Point mutants of a minibinder against a Bartonella bovis beta helix protein

The target was the right handed beta helix domain-containing protein from Bartonella bovis.

Target sequence: MLIKPSYTNIYNGMTVLGGHVQVEGGSLEFKGKHGVYLSKSRVALKDVKMTYAGNDNDVDFIKVEGGTVMSEGIQINGNSYGQGVKVNGGYVVLIRPSLNKVRTGVTIQNAEVTMISSSINFTGGYGVNLNVGKAILNKVEITHTGNNSADLIKARGKGSKLVF

Starting binder sequence: SVLSDKQIKDKLQEAKILKAAAKLIYKSEGDKGTKALYKEAKKQYKIAKKALKDPDAREAYSKYLAKTGKSFPAFRKARMAQ

Co-folded model of the target and the binder:
Amino acid sequence: MLIKPSYTNIYNGMTVLGGHVQVEGGSLEFKGKHGVYLSKSRVALKDVKMTYAGNDNDVDFIKVEGGTVMSEGIQINGNSYGQGVKVNGGYVVLIRPSLNKVRTGVTIQNAEVTMISSSINFTGGYGVNLNVGKAILNKVEITHTGNNSADLIKARGKGSKLVF
Amino acid sequence: SVLSDKQIKDKLQEAKILKAAAKLIYKSEGDKGTKALYKEAKKQYKIAKKALKDPDAREAYSKYLAKTGKSFPAFRKARMAQ
């Protein structure tokens, strides 16, 4: 349980393997491969700010490899880099997230993601990219500010469901 | 102040969605913490639903939300279940 942690100029933020972690408030500035990585874990994040301080396109602010994320009030500042959330297997709930200038908003593989009252500003190819799974998007605003062709929402794969 | 019909309907929809998500998480993980999370999500859904139909319940719910603010109670139960 972490209350208002402040991490600046670190490589990777947090890695959770087979555990339960809860973070309330604070900030995380990272320059490596991920802000929060979890595998077969449960992570709760409330009012956490994450900023990418590197220059690599292939980074994830939140990366889920099986497990559960429950979140409210997350603020992600990408500086035009990285993915806000990448999930492969599991469940992700985002209440009032703000994804600012990420390259890609949310990528979903074999997972279920719920987003409520969300703001996604992305500069790359996808706001929401669903490839097998379910995306529940209630009051989600998606804005593309790059100078390239982009899909605000892309859904594909057998059995995928997109619910508004 | 007392929430409008639209504001209550918005809260009810949010609670319904979160109840469904909490149920799936409980079915997947099946432990004491996810059970408590699901029970709390069900309670919050019932409270919001009653507030839509009952003026006294709506006033109480409105005061509750103003005081507790922004957190969905499922987060509070997840913290307590650790």
């Amino acid at each position: 349980m972490l209350i208002k942690p402040s991490y600046t100029n670190i490589y990777n933020g947090m890695t959770v393997l087979g555990g339960h972690v809860q973070v309330e408030g604070g900030s995380l500035e990272f320059k490596g491969k991920h802000g929060v990585y979890l595998s077969k874990s449960r992570v709760a994040l409330k009012d956490v700010k994450m900023t990418y301080a590197g220059n690599d396109n292939d980074v994830d602010f939140i990366k889920v490899e099986g497990g559960t994320v429950m979140s409210e009030g997350i603020q992600i500042n990408g500086n035009s880099y990285g993915q806000g959330v990448k999930v492969n297997g599991g469940y992700v709930v985002l209440i009032r997230p703000s994804l600012n200038k990420v390259r890609t908003g949310v990528t979903i593989q074999n997972a279920e993601v719920t987003m409520i009252s969300s703001s996604i500003n992305f500069t790359g190819g996808y706001g929401v990219n669903l490839n097998v799974g379910k995306a529940i998007l209630n009051k989600v605003e998606i804005t593309h500010t790059g100078n390239n062709s982009a899909d605000l929402i892309k859904a594909r794969g057998k059995g995928s469901k997109l619910v508004f | 102040s007392v929430l409008s019909d639209k504001q209550i309907k918005d809260k009810l929809q949010e609670a319904k969605i979160l109840k469904a998500a909490a149920k799936l998480i409980y079915k997947s993980e099946g432990d004491k913490g996810t059970k408590a999370l699901y029970k709390e999500a069900k309670k919050q859904y019932k409270i919001a639903k009653k507030a839509l139909k009952d003026p006294d319940a709506r006033e109480a719910y409105s005061k509750y939300l103003a005081k507790t603010g922004k957190s969905f109670p499922a987060f509070r139960k997840a913290r307590m279940a650790q």

All structures here were computed rather than measured, so every effect on binding is a prediction.

The first mutant, D10S, gave no real change in predicted binding. In the parent, D10 on the binder's first helix lay against target K139 and formed a salt bridge with it. Serine gave up the charge but still hydrogen bonded to that lysine, which apparently served about as well. The parent kept D10.

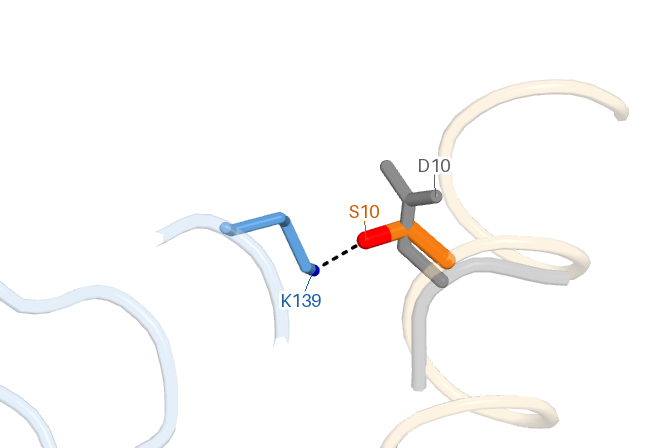
D10S beside target K139, with the old side chain in gray, the new one in orange and the target residue in blue. Here and below, any dashes link polar atoms that lie close in one sampled model; only those that persist from model to model count as bonds in the text.

Between the parent and the L24N mutant, the better predicted binder was the mutant, by a wide margin. L24, farther along helix 1, had rested against target Y91. Asparagine preserved that contact and added a hydrogen bond to target E112. The two side chains are not very different in size, so the gain probably came from offering the carboxylate an amide donor where there had been only hydrocarbon. L24N was carried forward.

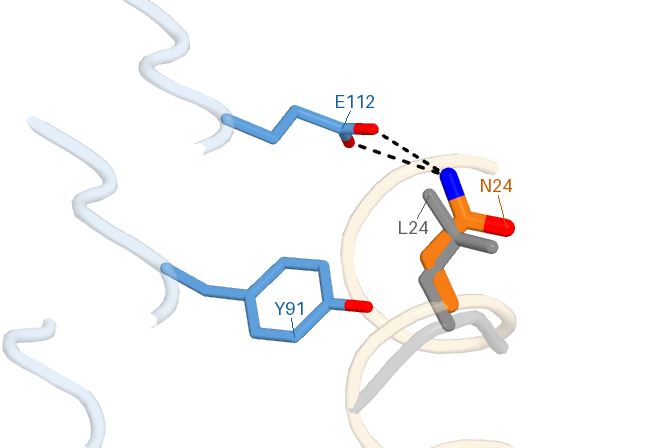
L24N with target Y91 and E112.

With S28L in place, the binder was predicted to underperform the new parent. Both serine and leucine at this helix 1 position touched target Y91, and the mutant even picked up packing elsewhere, between binder D10, I17 and I25 and target K139, I136 and M70, respectively. The contacts therefore did not explain the loss, although a bulky residue may be harder to accommodate beside the tyrosine ring. S28 stayed.

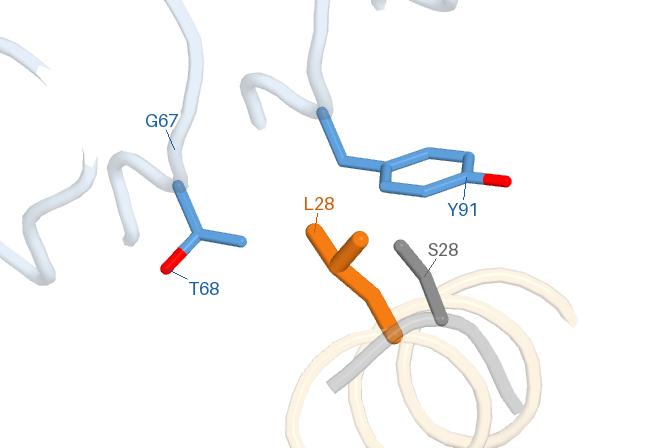
S28L with target G67, T68 and Y91.

When E29D was introduced, modelled binding was essentially unchanged. E29, near the end of helix 1, had made a salt bridge with target R42 and a hydrogen bond to target T68. Aspartate, one methylene shorter, held the arginine but lost the threonine, suggesting that this hydrogen bond contributed little. The mutation was not kept.

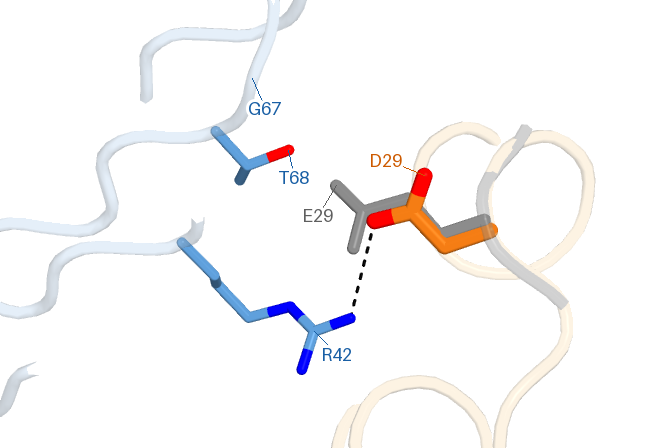
E29D with target R42, G67 and T68.

The outcome of I25E was a large loss of predicted binding. In the parent, I25 on helix 1 sat against target T68 and Y91, whereas the mutant could not be placed on the target with any confidence, so there were no new contacts to inspect. A likely reason is that glutamate removed a hydrophobic contact and brought in a charge that would be costly to bury. Isoleucine was retained.

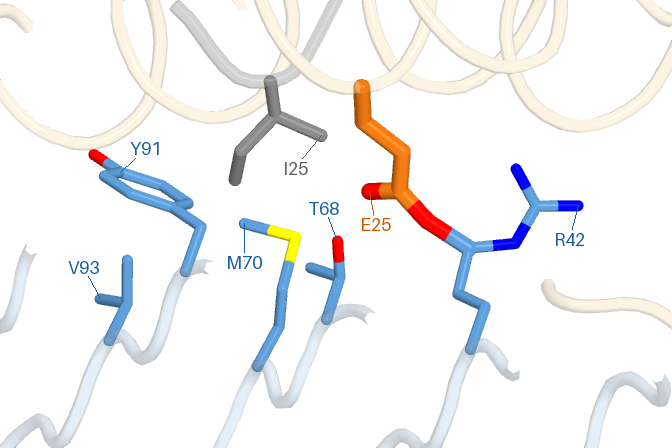
I25E with target R42, T68, M70, Y91 and V93.

Of the parent and the A74T mutant, neither was predicted to bind better. A74 on binder helix 4 made no consistent contact with the target, and nor did the threonine, whose extra hydroxyl and methyl seemed to have nothing to engage. The parent remained as it was.

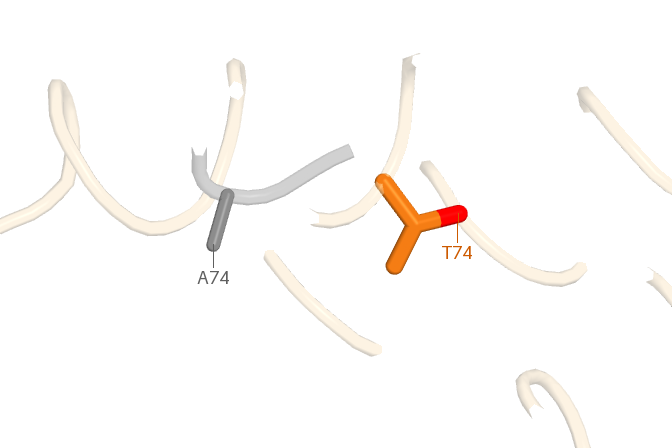
A74T, with the old binder laid onto the new pose and no target residue close enough to be drawn.

Carrying K70S, the binder outperformed the parent in the predictions. K70, in the loop before helix 4, had hydrogen bonded to target R96 through the backbone. Serine bonded to target E72 instead, while binder F72 lost its backbone hydrogen bond to that same glutamate. The lysine's charge had found no partner on the target, and a short hydroxyl donor may have anchored the loop better than a long, flexible side chain. K70S joined L24N in the parent.

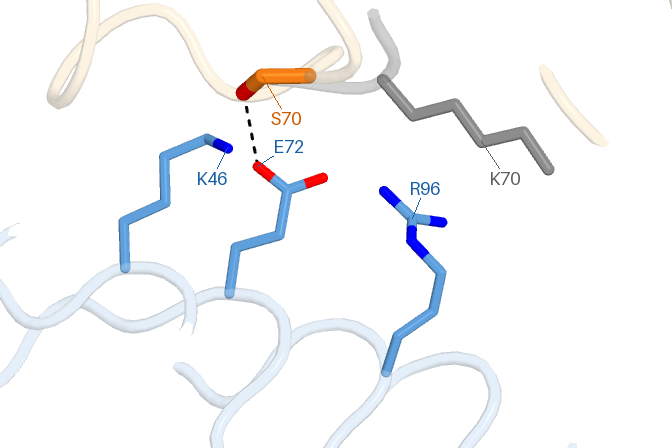
K70S with target K46, E72 and R96.

Introducing A78N left computed binding about where it had been. A78 on helix 4 only grazed target Q22, and asparagine made similarly glancing contact with target M1 and Q22. Elsewhere, binder M80 settled against target R42, A44 and M70, while binder N24 came away from target Y91. These rearrangements brought no net benefit, and alanine stayed.

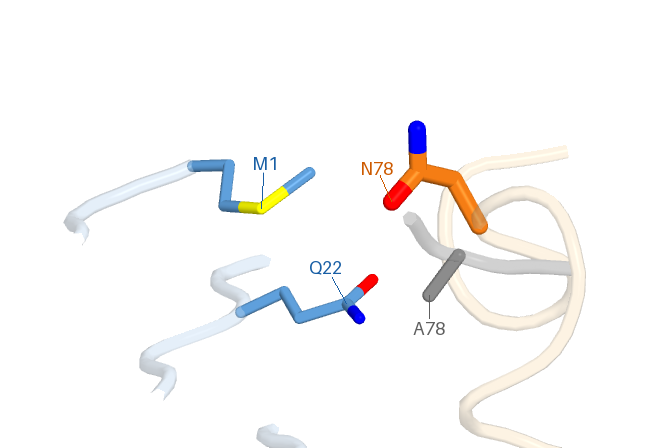
A78N with target M1 and Q22.

I17M resulted in a severe drop in predicted binding. I17, in the middle of helix 1, packed against target I116 and N138, and methionine reached the same pair. Around it, however, binder L18, N24 and F75 lost their packing with target I116, Y91 and S71, respectively. F75 gained a contact with target Q22, and binder E14 came near the like charge of target E72. The longer, unbranched side chain may have disturbed how the helix was seated. The parent kept I17.

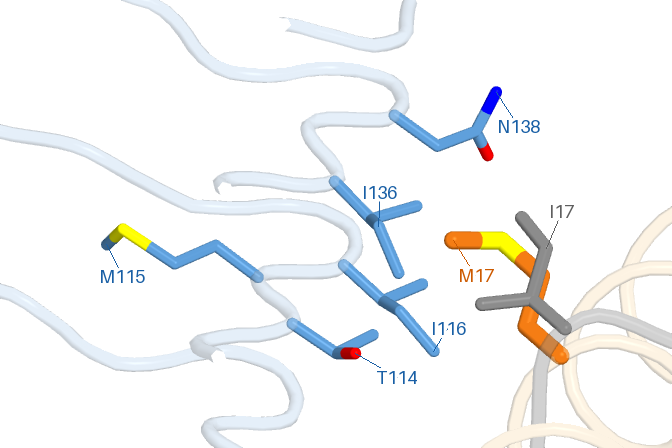
I17M with target T114, M115, I116, I136 and N138.

Between the parent and I17T, at the same position, the predictions strongly favored the parent. Threonine still touched target I116, but exchanged packing against target N138 for a hydrogen bond to it. Since threonine is beta-branched like isoleucine, branching alone was evidently insufficient, and the new bond probably did not repay the cost of putting a hydroxyl into a largely nonpolar contact. This mutant was also set aside.

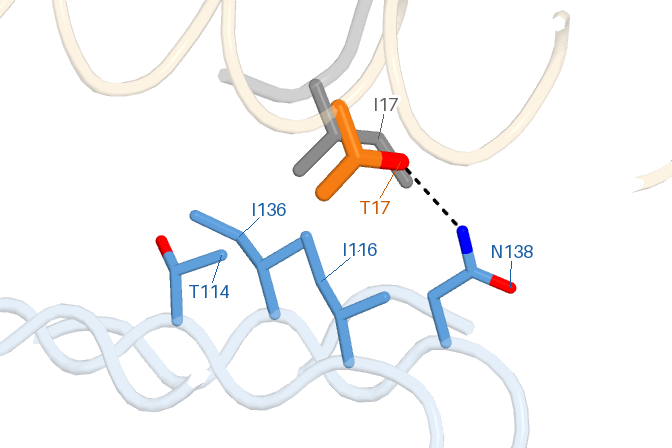
I17T with target T114, I116, I136 and N138.

With D10E in place, the binder matched the parent in modelled binding. The longer acid made the same salt bridge with target K139. On helix 4, binder R76 gained a salt bridge with target E24, while binder A74 lost a contact it by then had with target M70, and binder F75 left target L45 and K46. Aspartate, serine and glutamate thus all seemed acceptable at position 10, and D10 was retained.

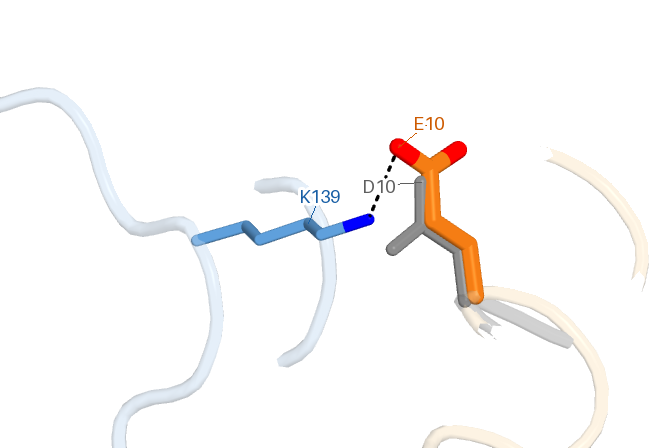
D10E with target K139.

When E14I was introduced into the parent, predicted binding was greatly weakened. E14 on helix 1 had done two jobs, pairing with target R96 and lying against target I116. Isoleucine managed only the second. Binder K11 was no longer close to the like charge of R96, and binder M80 replaced A74 against target M70, but neither change rescued the mutant. Loss of the salt bridge was the simplest explanation, and E14 stayed.

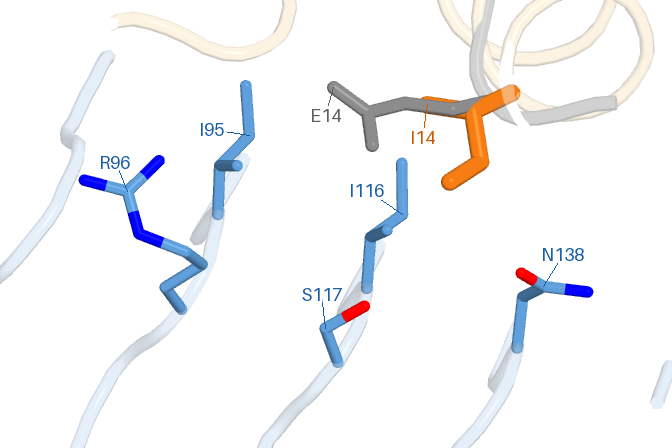
E14I with target I95, R96, I116, S117 and N138.

The outcome of R79L was a large gain in predicted binding. In the parent's model for this comparison, R79 on helix 4 formed a salt bridge with target E24. Leucine packed instead against target R42 and M70, and the binder shifted on the target. Binder F72 moved off target I95 and onto L45 and K46, binder N24 traded packing with target Y91 for packing with E112, and binder A74 left target M70. The methionine and the aliphatic stem of R42 plausibly suited a hydrophobic partner, though some of the gain may have come from the new pose as a whole. R79L was carried forward.

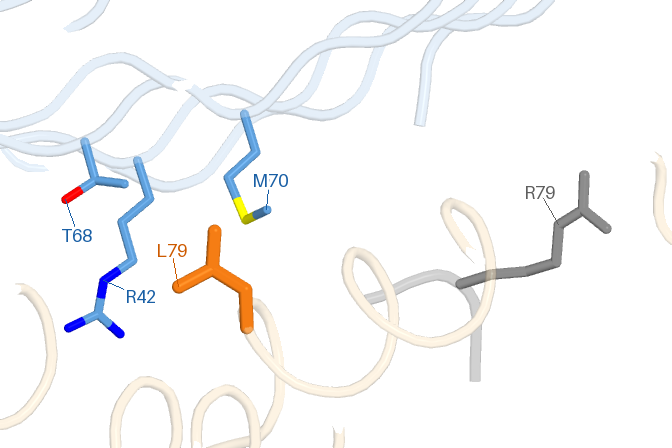
R79L with target R42, T68 and M70, the old binder laid onto the new pose.

Of this parent and its I17V mutant, neither emerged as the better predicted binder. Valine preserved the contacts with target I116 and N138 despite having one carbon fewer. Set beside methionine and threonine, which had been tried in an earlier parent, it suggested that the site needed a side chain both nonpolar and compactly branched. Threonine has nearly the shape of valine, which pointed to its hydroxyl as the liability. Isoleucine remained.

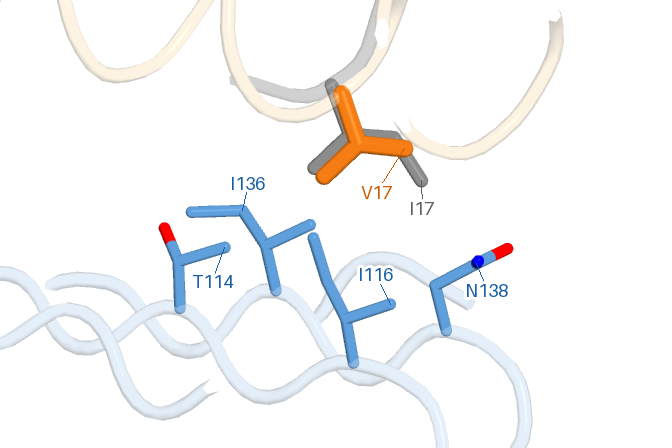
I17V with target T114, I116, I136 and N138.

With R76P, the binder fell short of the parent in computed binding. In the shifted pose, R76 on helix 4 lay across target M1, Q22 and A44, hydrogen bonded to Q22 and formed a salt bridge with target E24. Proline kept only the packing with Q22 and A44, and binder M80 also lost touch with Q22. New hydrogen bonds from binder S28 to target Y91 and, through the backbone, from binder L79 to target R42 did not compensate, nor did binder F75 meeting target M70. The lost polar contacts and proline's tendency to distort a helix could both have contributed. R76 was kept.

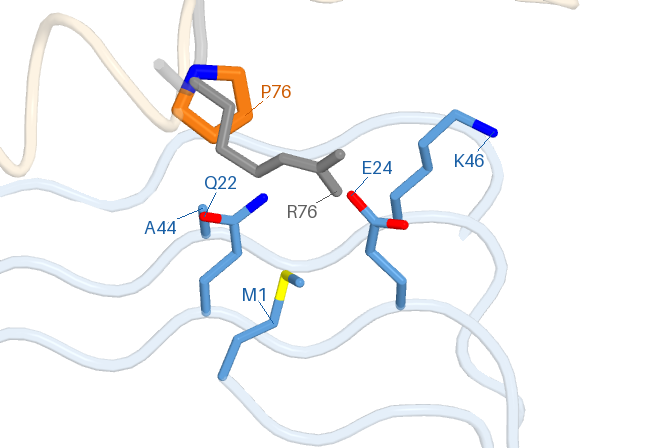
R76P with target M1, Q22, E24, A44 and K46.

Introducing E29S left predicted binding essentially unchanged. The glutamate's salt bridge to target R42 and hydrogen bond to target T68 both disappeared, and serine found no lasting partner. Meanwhile binder F75 gained contact with target M70, and binder L79 gained packing with T68 and a backbone hydrogen bond with R42. Either these made up the difference or E29 had been contributing little, perhaps because binder D31 also paired with R42. The parent kept E29.

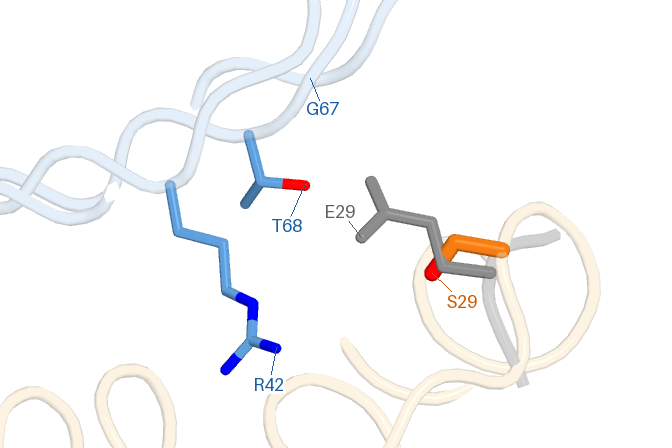
E29S with target R42, G67 and T68.

The best design overall carried L24N, K70S and R79L. It was predicted to bind far better than the starting design, and its interface was modelled with confidence.

Final binder sequence: SVLSDKQIKDKLQEAKILKAAAKNIYKSEGDKGTKALYKEAKKQYKIAKKALKDPDAREAYSKYLAKTGSSFPAFRKALMAQ

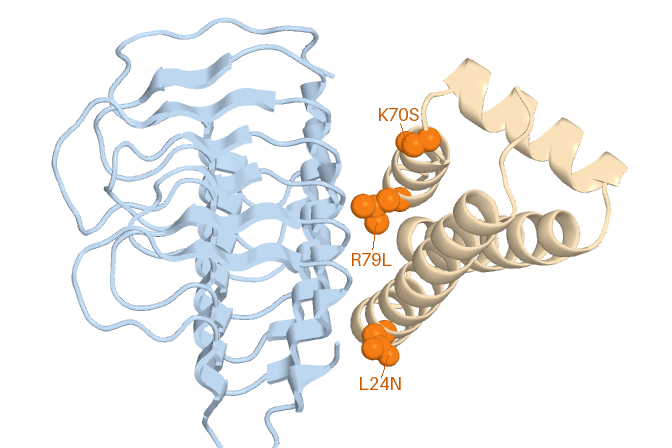
The whole final complex, with the target in pale blue, the binder in pale orange and the side chains from L24N, K70S and R79L as orange spheres.

Along binder helix 1, the predictions favored a hydrophobic stripe supported by well-placed polar groups. Position 17 did best with isoleucine or valine against target I116 and N138, and position 25 preferred isoleucine to an acid against target Y91. Binder L18 covered target I95 and I116, though it was never varied. Position 14 favored a glutamate able to pair with target R96, and position 24 an asparagine able to donate a hydrogen bond to target E112.

In the loop and helix 4, the predictions favored a small donor such as serine at position 70, facing target E72, and leucine at position 79, against target R42 and M70. Arginine at position 76 engaged target Q22 and E24, although it was compared only with proline. Binder F72 and M80 added broad packing whose worth went untested. Positions 10, 29, 74 and 78 tolerated the substitutions tried, so a salt bridge in a model was not by itself a sign of importance. The changes to avoid, on these predictions, were methionine or a polar residue at binder position 17, a negative charge at 25, loss of the acid at 14, a bulky leucine at 28 and proline at 76.